The target was Protein yippee-like.

Target sequence: MGRIFIENHGGTRLVVCRFCKTYLTNRSELISSRFQGSSGRAMLFHRAWNLDYSEAQHRDMMTGKHIVRDVMCRICHKKVGWMYEFAMEEAQRYKEARVILEKALVDEEDGFPDPAGAPETHEQPPS

Starting minibinder sequence: QEQRDLEFFEDFDHVLSGKNDRQLRALRREKRRQARRSRGEEREEYQAMARLVAVELRRRAAQQ

Predicted structure:
């Protein structure tokens, strides 16, 4: 088994797994905080990293048929949100490939400025 | 109203799709309770959620 690769794209305000603190994304990737999940408020992000995905789930929703996946922290395997893999109706396709994280399942932390967004090696560079 | 409620809560439809009818009825009660304890926009949000649960329950009943 090789090493687990963890990406860290930095940011001044980090969004991390609440359970193991693995970097998931940052506030500059936030698209909307108007979403609602089972545990309360949820946030839609343009991109997030260090996630694993569940098996596809077919859902017959009021807004049409969808294929969704739970998203889990790659390190601790706890669910932190979901994503839309496919939306049958064109009006719903803007959600495809975007990641939703539930506020109750993540934490926000101050980060360090990183102008290049370098991959994480388990520590932020000193500077 | 139904369309406007859905547009207001972009992922609430997902929440509904993952629940059975018993869970949906419990969710509706919870949102109605939260609405009674809230004011202004927060109350309107809870009321909209409760309306969406009711719509989904009717939709499922029509599919039987």
């Amino acid at each position: 088994m090789g090493r687990i690769f963890i990406e860290n794209h930095g940011g001044t305000r980090l969004v991390v797994c609440r359970f193991c603190k693995t970097y998931l994304t940052n506030r500059s990737e936030l698209i909307s905080s108007r979403f609602q999940g089972s545990s309360g408020r949820a946030m839609l992000f343009h991109r997030a990293w260090n996630l694993d995905y569940s098996e596809a789930q077919h859902r017959d929703m009021m807004t049409g048929k969808h294929i969704v996946r739970d998203v889990m922290c790659r390190i601790c395997h706890k669910k932190v949100g979901w994503m839309y893999e496919f939306a049958m109706e064109e009006a719903q396709r803007y959600k495809e490939a975007r990641v939703i994280l539930e506020k109750a399942l993540v934490d926000e932390e101050d980060g360090f400025p990183d102008p290049a967004g370098a991959p994480e090696t388990h520590e932020q560079p000193p500077s | 109203q139904e369309q406007r409620d859905l547009e207001f809560f972009e992922d609430f439809d997902h929440v509904l799709s993952g629940k059975n009818d018993r869970q949906l009825r419990a969710l509706r009660r919870e949102k109605r309770r939260q609405a009674r304890r809230s004011r202004g926009e927060e109350r309107e949000e809870y009321q909209a959620m409760a309306r969406l649960v009711a719509v989904e329950l009717r939709r499922r009943a029509a599919q039987q």

All structures and binding effects described here were predicted by computation, and none was measured experimentally.

## Variant 1: D13N and E56R

D13N and E56R replaced two acidic binder residues. Asp13 had rested against target Met61 and Met62 and hydrogen-bonded to the Met62 backbone and to Thr63, while Glu56 had touched Met62. The pair was disfavored by the calculation and was not retained. No reliable binding pose emerged, and the effects of the two mutations could not be separated.

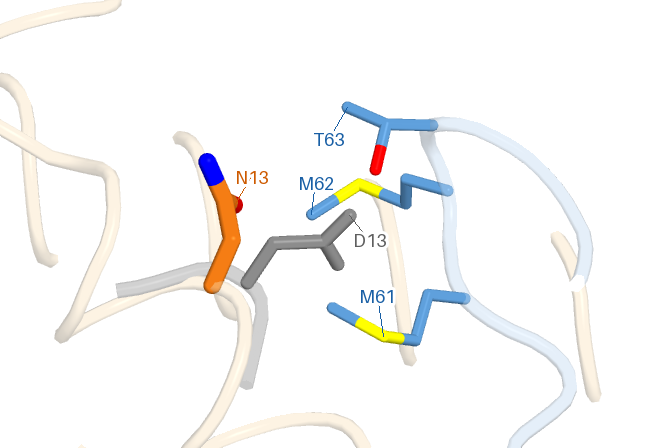
D13N overlaid on the parent's pose, with the old side chain gray, the new one orange, and target Met61, Met62 and Thr63 blue. These views use one predicted model apiece and draw its polar contacts as dashes; the text follows the consensus of the predictions, so the two can differ.

## Variant 2: R59K

R59K altered binder Arg59 in helix 4, which had touched target Met62 and engaged both the carboxylate and the backbone of target Asp60. The variant was predicted to bind more weakly than the parent sequence. Its placement was uncertain, but lysine may have lacked the geometry for both interactions with Asp60.

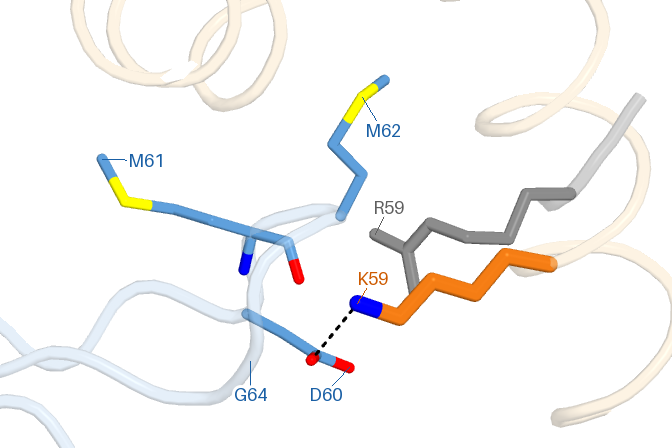
R59K beside target Asp60, Met61 and Met62.

## Variant 3: D11G

D11G removed a binder loop side chain that had lain against target Phe35, Trp82 and Tyr84 and hydrogen-bonded to Tyr84. This variant came out far ahead in the prediction and became the parent sequence. Gly11 only grazed those residues and target Gln36. Binder His14 gained contact with target Met61, while binder Asp13 lost its bond to the target Thr63 backbone. Glycine probably avoided the cost of burying a charge among aromatic rings, and may also have relaxed the loop.

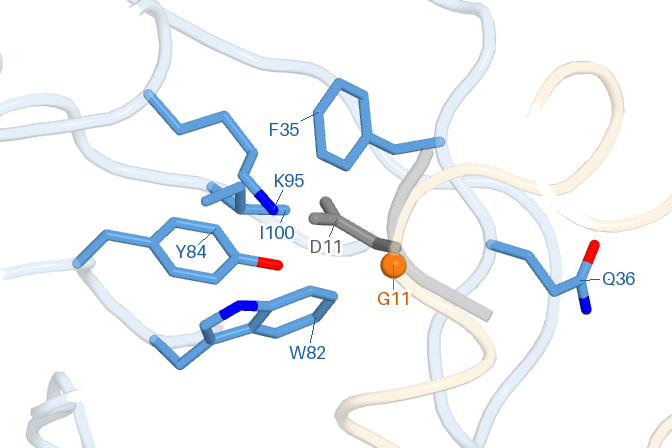
D11G with target Phe35, Gln36, Trp82 and Tyr84.

## Variant 4: V15Y

V15Y enlarged binder Val15 in helix 2, which had sat against target Gly37 and Ser38. The variant scored far below the parent sequence. Tyr15 retained only the Ser38 contact, and binder Ser17 stopped packing against target Arg59. The ring was probably too bulky to lie close to the target loop.

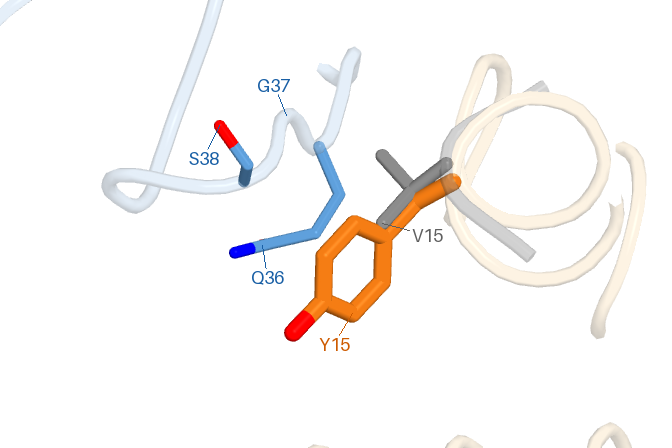
V15Y near target Gln36, Gly37 and Ser38.

## Variant 5: G11W

G11W placed tryptophan where binder Gly11 had lightly brushed target Phe35, Gln36, Trp82 and Tyr84. The mutation was predicted to weaken binding greatly. The complex could not be modelled with confidence; the site may have lacked room for an indole, or the loop may have needed glycine's flexibility.

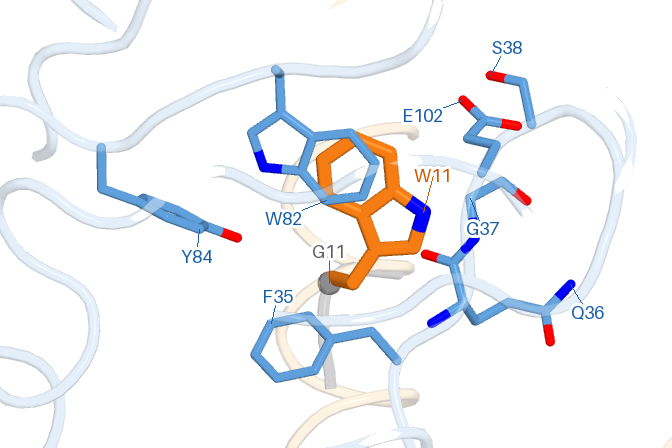
G11W overlaid on the parent's pose, with target Phe35, Trp82 and Tyr84.

## Variant 6: S17Q

S17Q lengthened binder Ser17 in helix 2, which had touched and hydrogen-bonded to target Arg59. The calculation strongly disfavored it. Gln17 kept the contact but lost the hydrogen bond, suggesting that serine's short reach placed its hydroxyl well for this arginine.

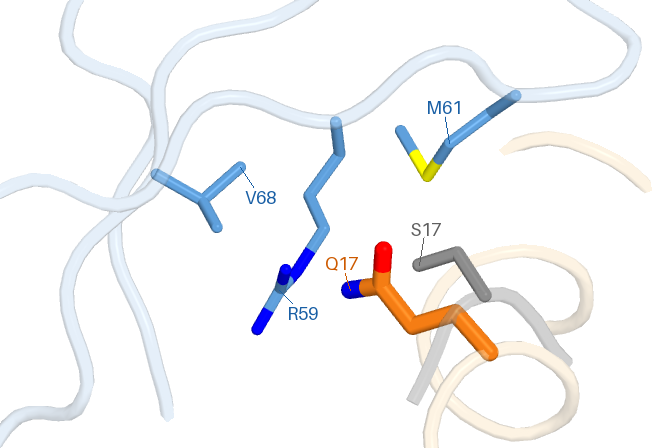
S17Q with target Arg59, Met61 and Val68.

## Variant 7: V15T

V15T exchanged a methyl for a hydroxyl where binder Val15 had met target Gly37 and Ser38. The variant came out far behind in the prediction. Thr15 hydrogen-bonded to the Ser38 backbone but lost Gly37. Binder Phe12 gained a backbone bond with target Gln36, while losses elsewhere included the salt bridge from binder Arg59 to target Asp60. The new bonds apparently did not make up for the lost contacts.

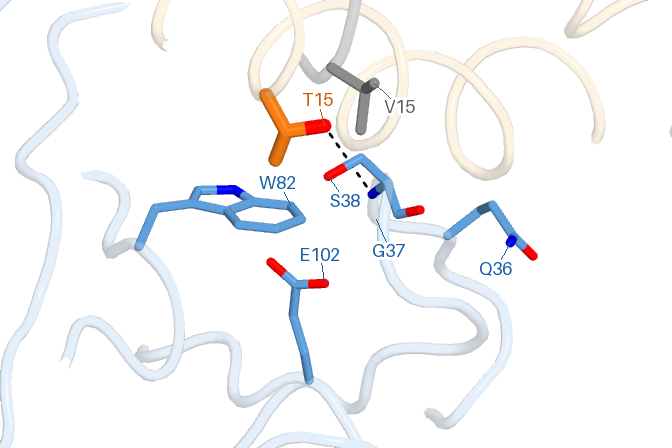
V15T beside target Gln36, Gly37 and Ser38.

## Variant 8: E56D

E56D shortened binder Glu56, which had leaned on target Met62 from helix 4. Predicted binding was essentially unchanged, and the parent sequence was kept. Asp56 still reached Met62, so the extra methylene appeared dispensable.

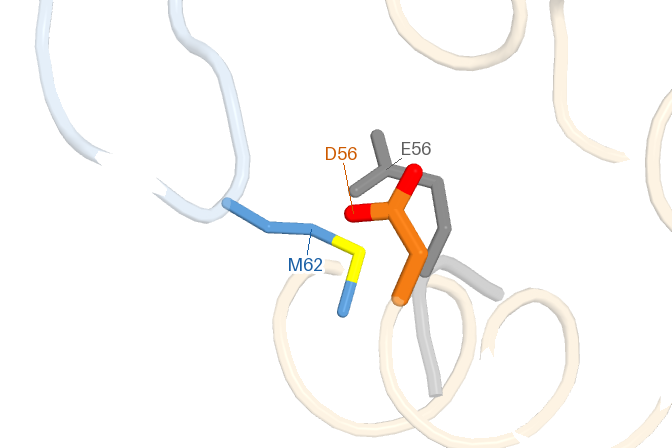
E56D next to target Met62.

## Variant 9: F8L and E10K

F8L and E10K changed the end of binder helix 1 and the following loop. Phe8 had only skimmed target Arg34. Glu10 had touched target Phe35, hydrogen-bonded to Tyr94 and shared a backbone bond with Gln36. The pair was predicted to bind more tightly and joined D11G in the parent sequence.

The Leu8 backbone bonded to target Arg41. Lys10 lost the Tyr94 bond, kept the other contacts and added a backbone bond with target Arg34, while binder Phe9 gained contact with Gln36. Closer backbone pairing may explain the gain, although neither mutation was tested alone.

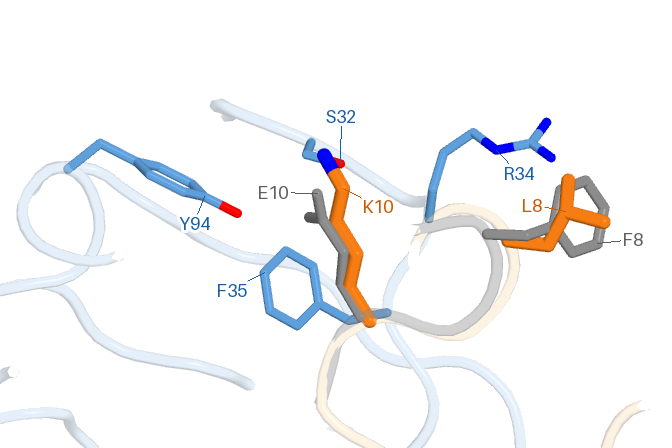
F8L and E10K with target Arg34, Phe35 and Tyr94.

## Variant 10: V15Q

V15Q introduced a longer, polar side chain where binder Val15 had contacted target Gly37 and Ser38. Binding was predicted to be much weaker. Gln15 preserved both contacts and bonded to the Ser38 backbone, so the local contacts did not explain the drop. Stripping water from the amide may have been costly.

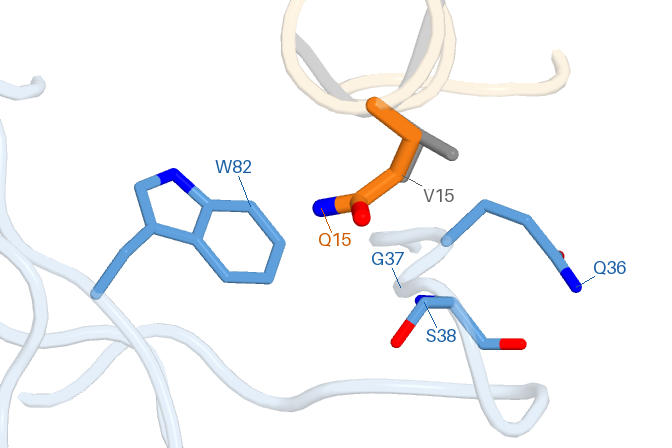
V15Q near target Gly37, Ser38 and Trp82.

## Variant 11: S17Y

S17Y put an aromatic ring in place of binder Ser17, a hydrogen-bond partner of target Arg59. It scored far below the parent sequence. Tyr17 lay against target Arg59 and Met61 without that bond, and binder His14 lost its interactions with both residues. The ring probably crowded the neighboring histidine.

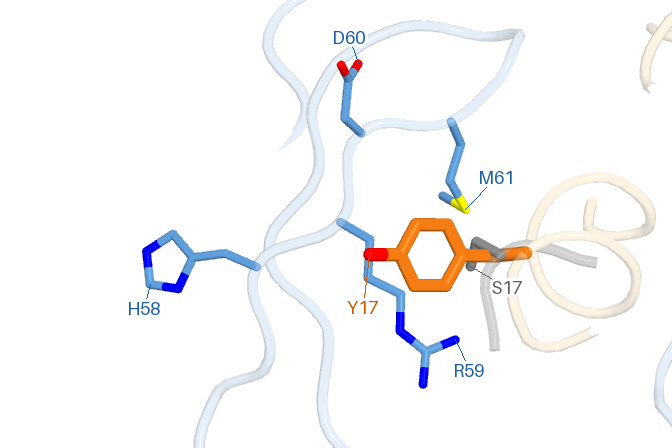
S17Y beside target Arg59, Asp60 and Met61.

## Variant 12: E7W and R59W

E7W and R59W added two tryptophans to the binder. Glu7 had made only slight contact with target Arg34, whereas binder Arg59 had held target Asp60 through a salt bridge, a hydrogen bond and packing. The variant came out behind in the prediction. Trp7 found no stable partner and Trp59 scarcely reached Asp60. The lost charge pairing was a plausible cause, though E7W could have contributed.

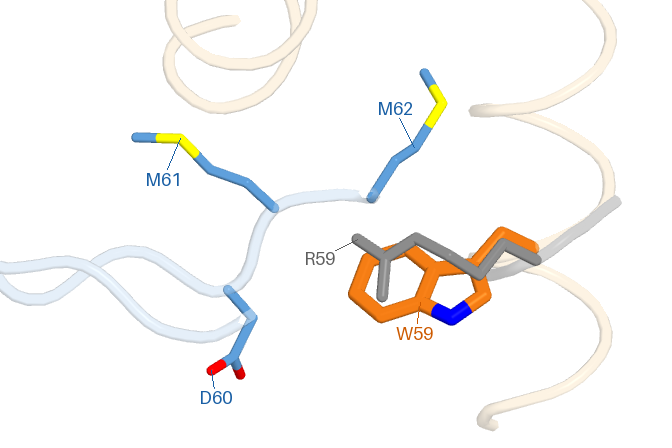
R59W with target Asp60, Met61 and Met62.

## Variant 13: H14D and R59M

H14D and R59M altered binder helices 2 and 4. His14 had nestled against target Met61, Val68 and Trp82, with its backbone bonded to target Arg59, and binder Arg59 had paired with target Asp60. The combination was heavily disfavored by the calculation.

Asp14 formed a salt bridge with target Arg59 and a hydrogen bond with target Tyr84, but left Val68 and Trp82. Met59 lost Asp60, and binder Ser17 lost target Arg59. A carboxylate probably suited this largely nonpolar patch poorly, but its share of the loss was not isolated.

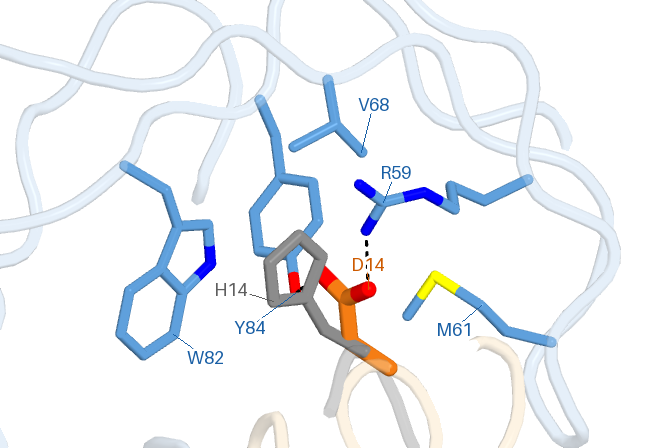
H14D among target Arg59, Met61, Val68, Trp82 and Tyr84.

## Variant 14: S17Q

S17Q was tested again, now alongside Leu8 and Lys10, with binder Ser17 still bonded to target Arg59 beforehand. The mutation was predicted to weaken binding. Gln17 touched target Arg59 and Met61 and bonded to the Asp60 backbone, but neither it nor binder His14 hydrogen-bonded to target Arg59. The replacement bond seemed an inadequate substitute.

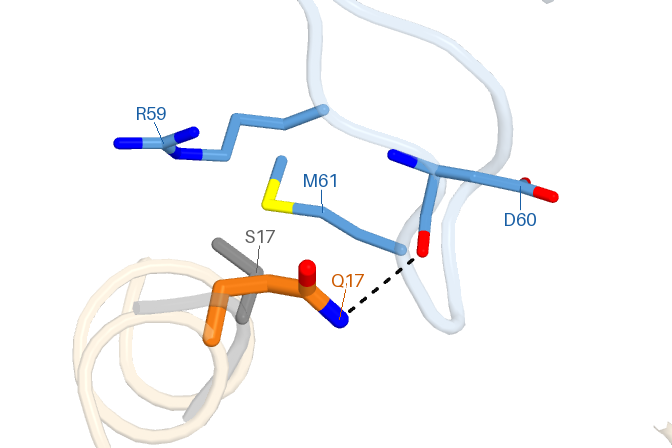
S17Q near target Arg59, Asp60 and Met61.

## Variant 15: F9V

F9V trimmed binder loop residue Phe9, which had rested on target Gln36 and Arg41. The variant scored about level with the parent sequence and was not carried forward. Val9 kept only Gln36, suggesting that the ring's contact with Arg41 contributed little.

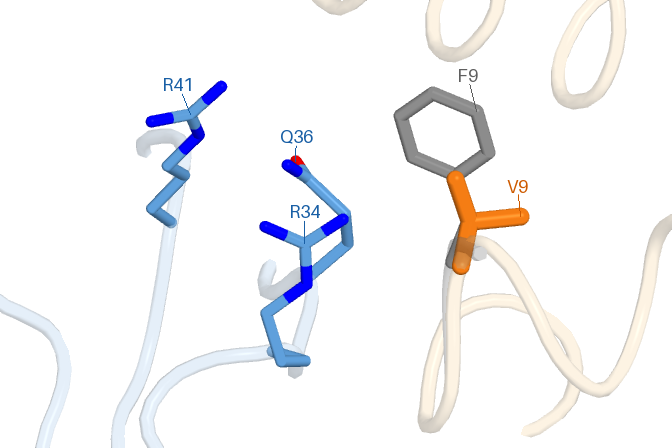
F9V with target Arg34, Gln36 and Arg41.

## Variant 16: F12K and D13K

F12K and D13K placed two lysines in binder helix 2. Phe12 had touched target Gln36, while Asp13 had contacted target Met61 and Met62 and hydrogen-bonded to the Thr63 backbone and side chain. The pair fell far behind in the prediction. No dependable pose was obtained. Lysine's side chain cannot accept hydrogen bonds as aspartate's does, but losing the Phe12 ring may also have mattered.

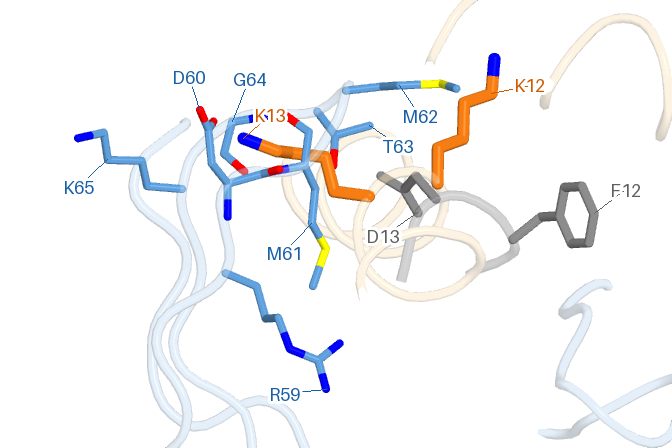
F12K and D13K overlaid on the parent's pose, with target Met61, Met62 and Thr63.

## Variant 17: E7D and D13H

E7D shortened binder Glu7, which had grazed target Arg34, and D13H replaced the binder aspartate facing target Met61, Met62 and Thr63. The variant was predicted to bind far more weakly. Its position on the target was unresolved. Disruption of the Asp13 hydrogen bonds was a plausible explanation, although neither mutation was examined separately.

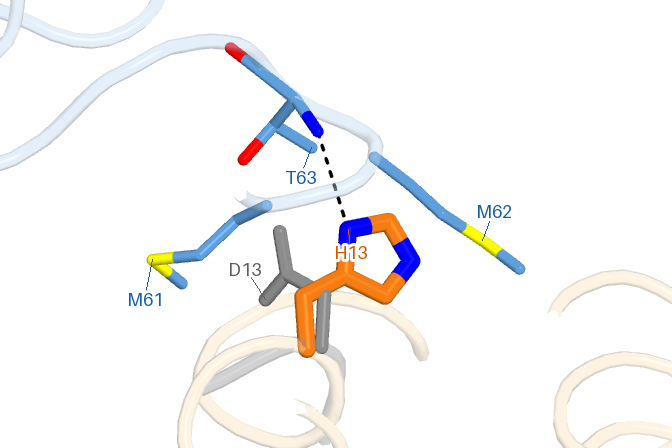
D13H beside target Met61, Met62 and Thr63.

## Final design and target preferences

The best design was variant 9, which carried F8L, E10K and D11G. It scored far above the starting design, and its interface was predicted with confidence.

Final sequence: QEQRDLELFKGFDHVLSGKNDRQLRALRREKRRQARRSRGEEREEYQAMARLVAVELRRRAAQQ

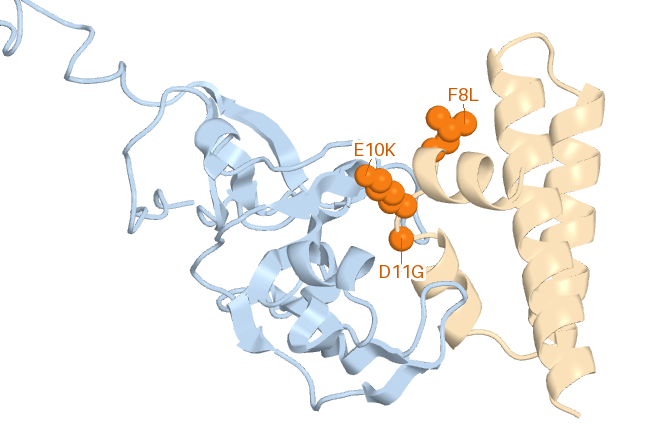
The final complex, with the target pale blue, the binder pale orange and side chains that differ from the start as orange spheres.

The predictions favored a binder loop that paired its backbone with target Arg34 and Gln36, with Leu8 and Lys10 supported only as a combination. At binder position 11, beside the target's aromatic cluster, glycine was strongly preferred to aspartate or tryptophan.

Helix 2 carried much of the modelled interface. The calculation favored small, nonpolar Val15 against target Gly37 and Ser38, and short, hydrogen-bonding Ser17 against target Arg59. It also supported keeping Asp13 at target Thr63 and His14 against target Met61, Val68 and Trp82, although that evidence came only from double mutations. In helix 4, arginine was preferred at position 59 opposite target Asp60, even over lysine, while Leu52, Val55 and Glu56 covered target Met62.

Binder positions 9 and 56 tolerated the smaller residues tried. The predictions argued against bulk at positions 11, 15 and 17 and against polar side chains at position 15, even when these added a hydrogen bond.